Designing a nanobody against an Acidiplasma homing endonuclease protein

The target is a homing endonuclease LAGLIDADG domain-containing protein from Acidiplasma, possibly just one domain of it.

Target sequence: MKGSIYRKRYILAYSENGDELDKYLFYSMGIKRKYRYKNYRIYLANQFNRNNVIKKIEYHGGRVEYVSGTLKKCKKILGSEIIKTLN

Starting nanobody, numbered sequentially rather than by an antibody scheme: QVQLQESGGGLVQAGGSLRLSCKASGIIFSLYNMTWYRQAPGKERELVALINVDGGSFTVDSVKGRFTISRDNVQNTVYLEMNNLKPEDTAVYYCNAELYNSVIQYWGQGTQVTVSS

The two are predicted to dock like this:
């Protein structure tokens, strides 16, 4: 049985204008936000459009912190960043 | 050669209206998301409104209910209808064309909008 040729790429990003970034990525590329915490966002891309999504995030004033094949790994990295900013 | 030409800017009193236009040449216009940005003196350029290839659109909160973006794929033109203008809307307004699902983009030269109190 043949599986999907798309591989998931979760992109952890920081933006001071995250709600605007969400709209921009959705309307410009169809990219959906999968998670939000304060100024952090996790977006779902694939192996084919990942680099373009990263560039669009950066064009819109965001900063990409991490990219992973799983949401769990991005959330783990986010947890570490939250601990650093509290200290 | 790709060109985006903005027009329709000018001086207007607060509460007034303007319609900006941006005519594109040298691209297959229907394949591009169209965006208006603005930049006030001493401030960074900010997104104002976007309309995608399917006609879906949004405006930023600061202009919601006052500005409307639309496009005409026959005339290769994107519009920004600006109503109830305020002095804080004073800026150079830039047209941007961005190829859908890509990073290829083009910028216009800008048109000045000045709103007097």
């Amino acid at each position: 049985m043949k599986g999907s040729i798309y591989r998931k790429r979760y992109i952890l990003a920081y933006s001071e204008n995250g709600d605007e970034l969400d709209k921009y990525l959705f309307y410009s590329m169809g990219i959906k936000r999968k998670y939000r915490y304060k100024n952090y966002r996790i977006y779902l891309a694939n192996q084919f459009n990942r680099n373009n999504v990263i560039k669009k995030i950066e064009y819109h004033g965001g900063r990409v912190e991490y990219v992973s094949g799983t949401l769990k790994k991005c959330k783990k990295i986010l947890g570490s960043e939250i601990i650093k900013t509290l200290n | 050669q790709v060109q985006l030409q903005e027009s329709g800017g000018g001086l207007v009193q607060a509460g007034g209206s303007l319609r900006l236009s941006c005519k594109a040449s040298g691209i297959i216009f229907s394949l591009y998301n169209m965006t208006w940005y603005r930049q006030a003196p001493g401030k960074e350029r900010e997104l104002v409104a976007l309309i995608n290839v399917d006609g879906g659109s949004f405006t930023v909160d600061s202009v919601k209910g006052r500005f409307t973006i639309s496009r005409d794929n026959v005339q290769n033109t994107v519009y920004l209808e600006m109503n109830n203008l305020k002095p804080e809307d004073t800026a150079v307004y830039y047209c941007n064309a961005e190829l859908y699902n890509s990073v290829i983009q083009y910028w216009g030269q800008g048109t000045q909008v000045t709103v007097s109190s």

All structures and binding effects here come from computation, not measurement.

In trial 1, there is reason to expect that mutating the binder's valine 103 to glycine makes binding neither stronger nor weaker. This CDR3 valine rests against target Asn52, Lys55 and Tyr59, whereas glycine only grazes Asn52. Hydrogen bonds from binder Glu98 and Ser102 also disappear, so the contacts do not explain the tie. The starting design remains the parent sequence, on which each trial builds.

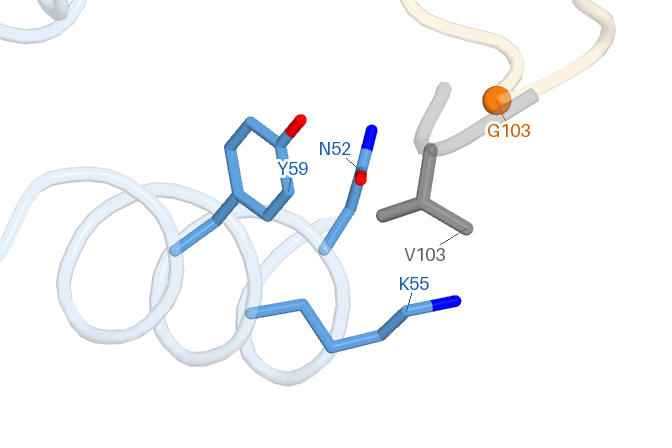
Valine 103 to glycine, with the old side chain gray, the new residue orange, and target Asn52, Lys55 and Tyr59 blue. Here and below, any dashes link polar atoms that lie close in one sampled model; the text follows the consensus of the predictions, so the two can differ.

In trial 2, phenylalanine 58 to isoleucine with tyrosine 100 to tryptophan is predicted to weaken binding. In the parent, CDR2's Phe58 lies against target Lys23, Tyr24 and Tyr27, and CDR3's Tyr100 against Ser28 and Met29. The variant cannot be placed reliably, and either the lost ring or the enlarged one could be responsible.

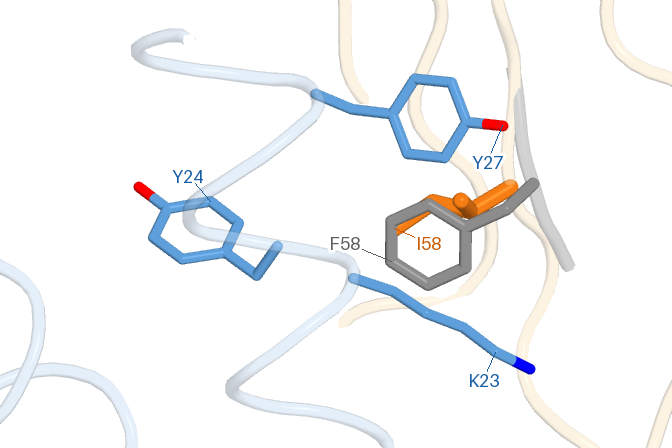
Phenylalanine 58 to isoleucine, beside target Lys23, Tyr24 and Tyr27.

With serine 57 to glycine and glutamate 98 to asparagine, in trial 3, the binder is expected to hold the target about as before. Position 57, in CDR2, skims target Tyr27 either way. CDR3's Glu98 forms a hydrogen bond with target Tyr24 and a salt bridge with Lys56; neutral asparagine manages only a hydrogen bond to Lys56, and binder Ser102 loses its own. New packing may compensate, with binder Tyr37 and Trp107 meeting target Tyr59 and binder Leu47 meeting Glu20. The parent stays.

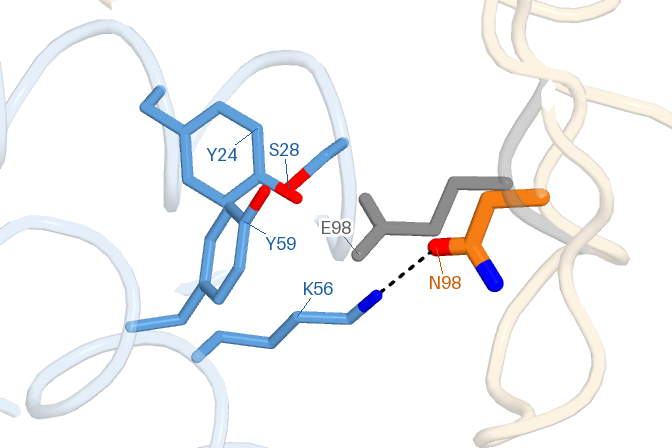
Glutamate 98 to asparagine, with target Tyr24, Ser28, Lys56 and Tyr59.

For the trial 4 variant, serine 57 to isoleucine with threonine 59 to aspartate, predicted affinity declines. The original CDR2 residues make only glancing contact with target Tyr27 and Lys23, respectively, yet the variant's binding position is uncertain. Such light contacts do not account for the decline.

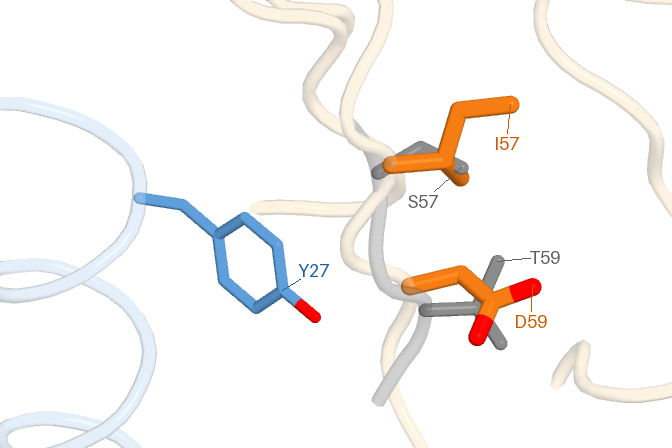
Serine 57 to isoleucine and threonine 59 to aspartate, near target Tyr27.

In trial 5, computed affinity following tyrosine 100 to arginine turns out about the same. The tyrosine ring lies against target Ser28 and Met29, while flexible arginine just brushes Ser28. That packing therefore seems dispensable in this parent, which is retained.

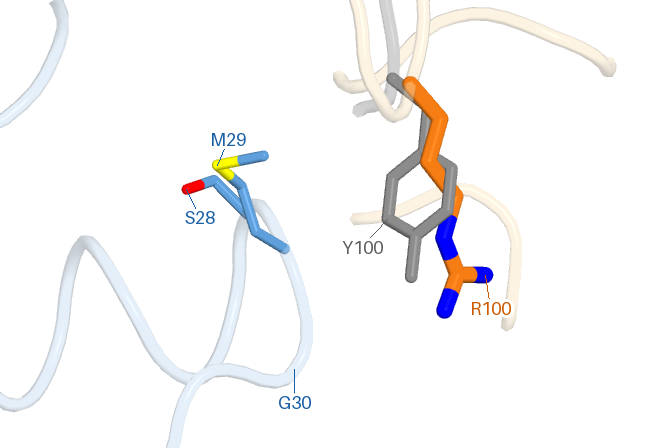
Tyrosine 100 to arginine, with target Ser28, Met29 and Gly30.

In trial 6, there is reason to expect that phenylalanine 58 to lysine with glutamine 105 to alanine makes binding weaker. No dependable complex emerges. CDR3's Gln105 only grazes target Tyr59 in the parent, so suspicion falls on position 58, where a positive charge replaces a ring beside target Lys23. The pairing leaves this unproven.

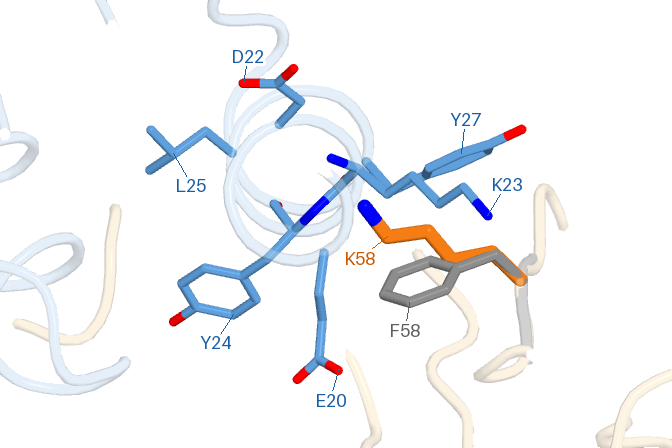
Phenylalanine 58 to lysine, overlaid on the earlier design's pose, near target Lys23, Tyr24 and Tyr27.

In trial 7, asparagine 33 to threonine with glutamate 98 to arginine is predicted to weaken binding. CDR1's Asn33 normally hydrogen-bonds to the backbone of target Ser28, and Glu98 pairs with target Lys56. The variant has no reliable placement. Shorter threonine may not reach the backbone, and arginine may repel the lysine, which would explain why reversing this charge is less tolerated than removing it.

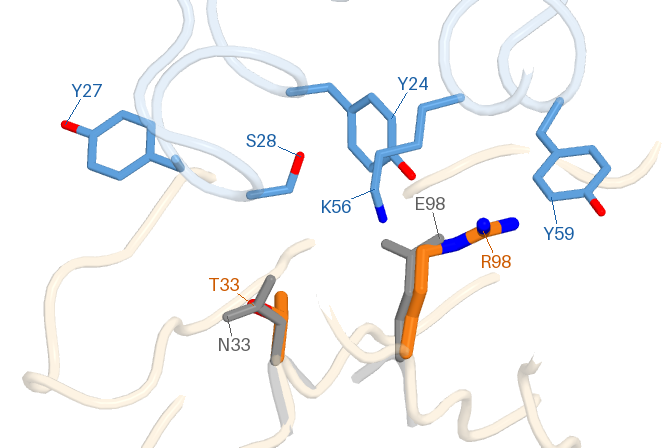
Glutamate 98 to arginine and asparagine 33 to threonine, overlaid on the earlier design's pose, near target Tyr24, Ser28 and Lys56.

Once asparagine 33 to leucine and phenylalanine 58 to leucine are introduced in trial 8, the modelled binder holds the target more loosely. Its position is again unresolved. Leucine's side chain cannot hydrogen-bond to target Ser28, nor offer a flat face to target Tyr24 and Tyr27. Either loss might matter, and the starting design is still the parent.

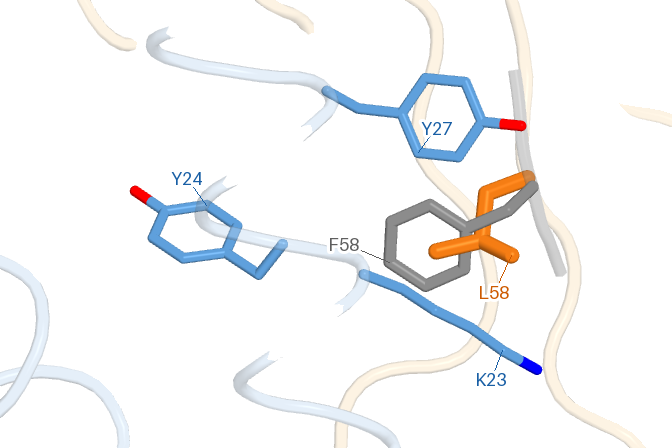
Phenylalanine 58 to leucine, beside target Lys23, Tyr24 and Tyr27.

For the trial 9 variant, serine 57 to tryptophan with asparagine 101 to glycine, predicted affinity improves. Despite its size, tryptophan only skims target Tyr27, as serine did. In CDR3, Asn101 used its backbone to hydrogen-bond with target Asn52, whereas Gly101 bonds backbone to backbone with target Ser28. Glycine's conformational freedom may permit this arrangement, though neither mutation is tested alone. Both enter the parent sequence.

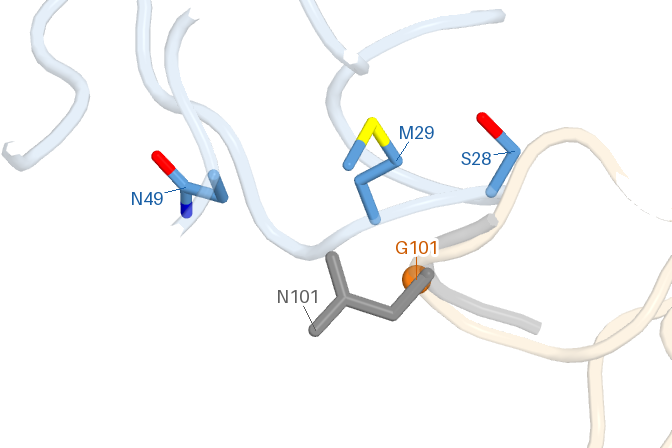
Asparagine 101 to glycine, with target Ser28, Met29 and Asn49.

In trial 10, computed affinity following asparagine 33 to leucine and glycine 101 to tryptophan turns out much lower. Both original residues hydrogen-bond to the backbone of target Ser28, and the variant cannot be positioned with confidence. Leucine lacks the amide, while tryptophan may crowd the loop's close approach.

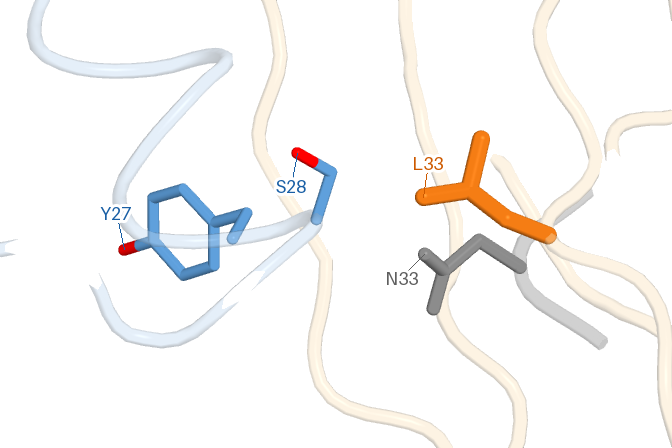
Asparagine 33 to leucine, beside target Tyr27 and Ser28.

In trial 11, there is reason to expect that leucine 50 to asparagine with tyrosine 100 to tryptophan makes binding far weaker. CDR2's Leu50 nestles against target Tyr24 and Tyr27, a surface likely to suit a hydrocarbon better than a polar amide. Tryptophan may also fit poorly by target Ser28 and Met29, but there is no trustworthy complex to distinguish these explanations.

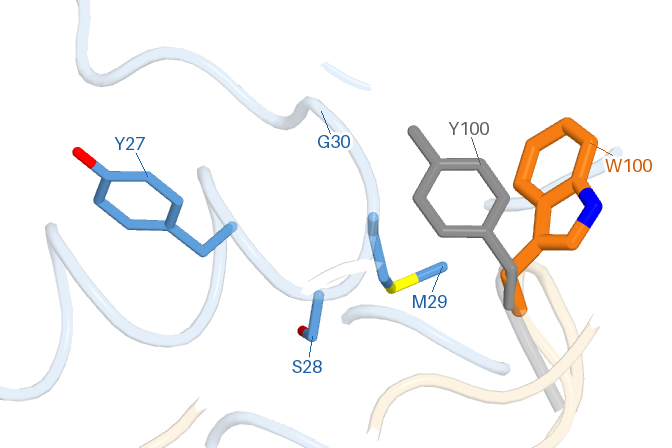
Tyrosine 100 to tryptophan, overlaid on the earlier design's pose, with target Tyr27, Ser28, Met29 and Gly30.

In trial 12, asparagine 33 to serine with serine 102 to phenylalanine is predicted to weaken binding. Ser33 merely brushes target Tyr27 and Ser28, without asparagine's hydrogen bond. In CDR3, Phe102 keeps the backbone hydrogen bond to target Lys56, and binder Leu47 replaces Tyr37 against target His60. The missing bond at 33 is a plausible cause, although the added bulk at 102 may contribute.

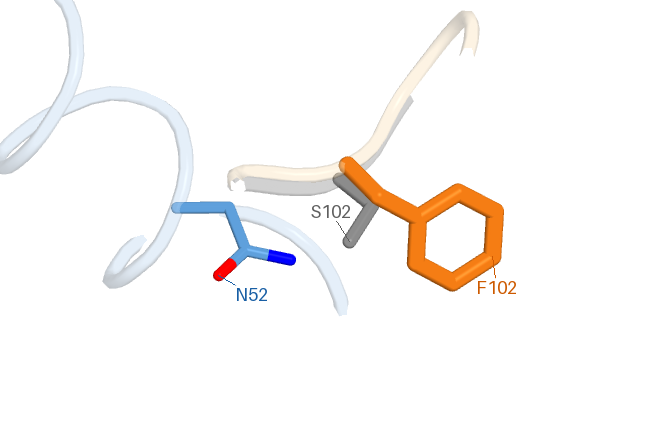
Serine 102 to phenylalanine, near target Asn52.

With asparagine 33 to serine and leucine 50 to proline, in trial 13, the binder is expected to hold the target far more loosely. No credible placement is found. Besides the shortened reach toward target Ser28, proline removes leucine's cover of target Tyr24 and Tyr27 and may distort the binder's strand.

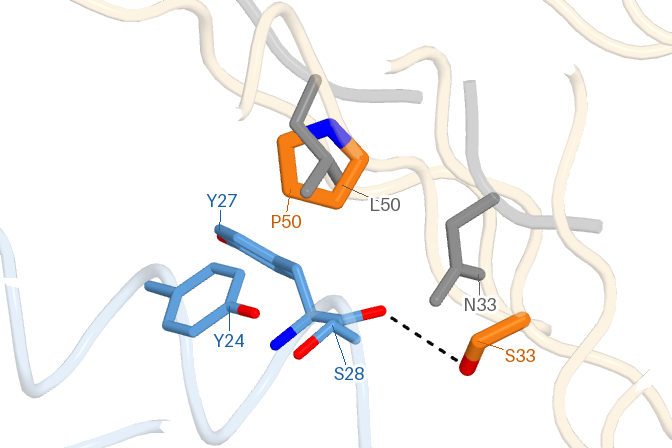
Leucine 50 to proline and asparagine 33 to serine, with target Tyr24, Tyr27 and Ser28.

For the trial 14 variant, asparagine 52 to tyrosine with serine 102 to tryptophan, predicted affinity declines sharply. The binder's Asn52, in CDR2, hydrogen-bonds to the backbone of target Tyr27, and Ser102 bonds to target Lys56. Large rings may not fit at these close polar contacts, though the variant's geometry is too uncertain to tell. The trial 9 design remains the parent.

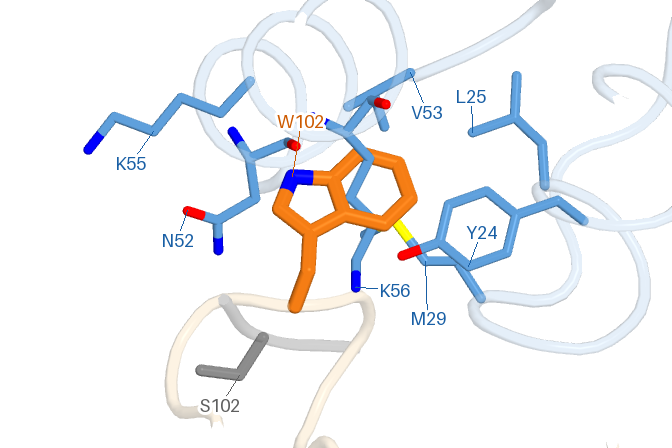
Serine 102 to tryptophan, overlaid on the earlier design's pose, near target Asn52, Lys55 and Lys56.

In trial 15, computed affinity following serine 102 to threonine turns out higher. The backbone hydrogen bond to target Lys56 persists, and no new contact explains the gain. Threonine's branching may steady the loop while keeping the residue small and polar. This mutation joins the parent sequence.

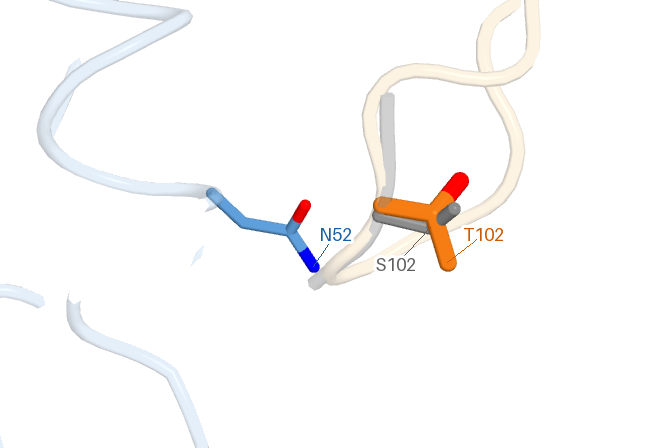
Serine 102 to threonine, near target Asn52.

In trial 16, there is reason to expect that valine 53 to proline with threonine 102 to aspartate makes binding stronger. Neither residue at 53, in CDR2, has lasting contact with the target, and Asp102 retains the backbone bond to target Lys56. Elsewhere, binder Asn33 now packs against target Ser28, binder Tyr100 hydrogen-bonds to the backbone of target Gly30, and the Gly101 bond from trial 9 shows up anew. Proline may stiffen CDR2, and aspartate may suit the nearby target lysines, though it forms no salt bridge. Both are carried forward, with their contributions unseparated.

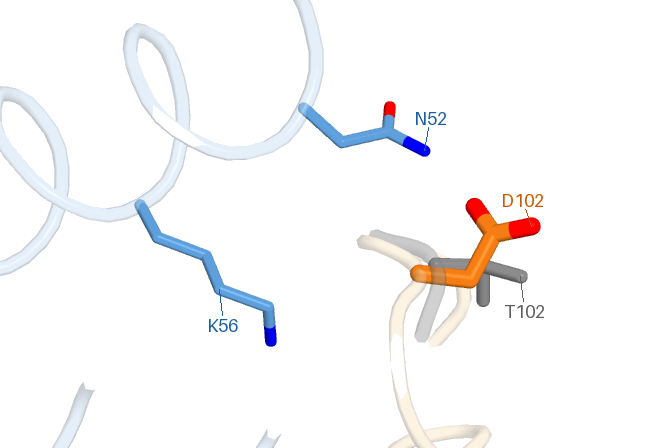
Threonine 102 to aspartate, with target Asn52 and Lys56.

In trial 17, leucine 50 to phenylalanine is predicted to weaken binding greatly. The ring still meets target Tyr24 and Tyr27 and also reaches Ser28. However, binder Asp61 loses its salt bridge to target Lys23, and binder Tyr100 and Gln105 lose hydrogen bonds to target Gly30 and Tyr59. The larger side chain probably props the surfaces apart, so the parent stands.

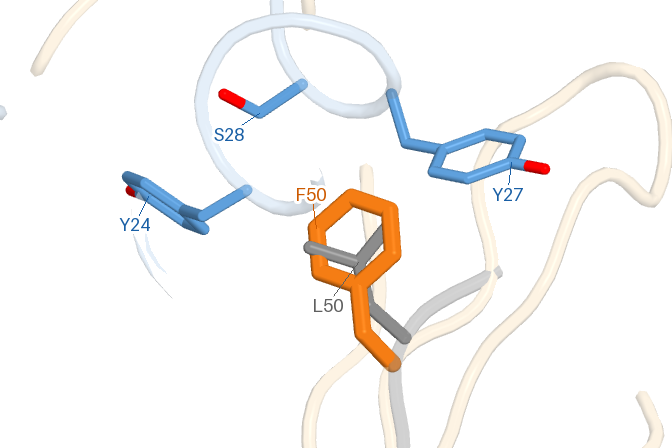
Leucine 50 to phenylalanine, with target Tyr24, Tyr27 and Ser28.

The best design is therefore that of trial 16, carrying Pro53, Trp57, Gly101 and Asp102. Its interface is confidently modelled, and it is predicted to bind far better than the starting nanobody.

Final sequence: QVQLQESGGGLVQAGGSLRLSCKASGIIFSLYNMTWYRQAPGKERELVALINPDGGWFTVDSVKGRFTISRDNVQNTVYLEMNNLKPEDTAVYYCNAELYGDVIQYWGQGTQVTVSS

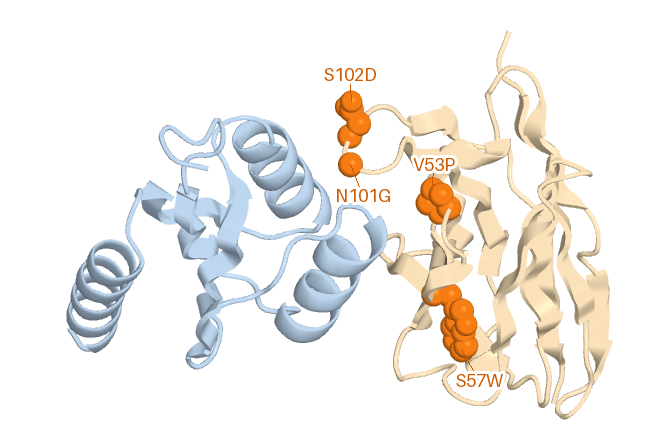
The final complex, with the target pale blue, the binder pale orange and the changed side chains as orange spheres.

The predictions favor a binder that covers the target's helical Tyr24 and Tyr27 with a medium-sized aliphatic residue, Leu50, and an aromatic one, Phe58. They favor asparagines at binder positions 33 and 52 for hydrogen bonds to the backbone of target Ser28 and Tyr27, and acidic Asp61 and Glu98 opposite target Lys23 and Lys56. In CDR3, they favor glycine at 101 and a small polar or acidic residue at 102, both bonding through their backbones. Binder Tyr37 and Gln105 extend the interface to target His60 and Tyr59, while the side chains at 100 and 103 appear more negotiable, at least in the starting design.

The clearest thing to avoid, by these predictions, is enlarging Leu50. Evidence from paired mutations also argues, less firmly, against asparagine or proline at 50, replacing Asn33 or Phe58, a positive charge at 98, tryptophan at 100, and bulky rings at binder positions 52, 101 and 102.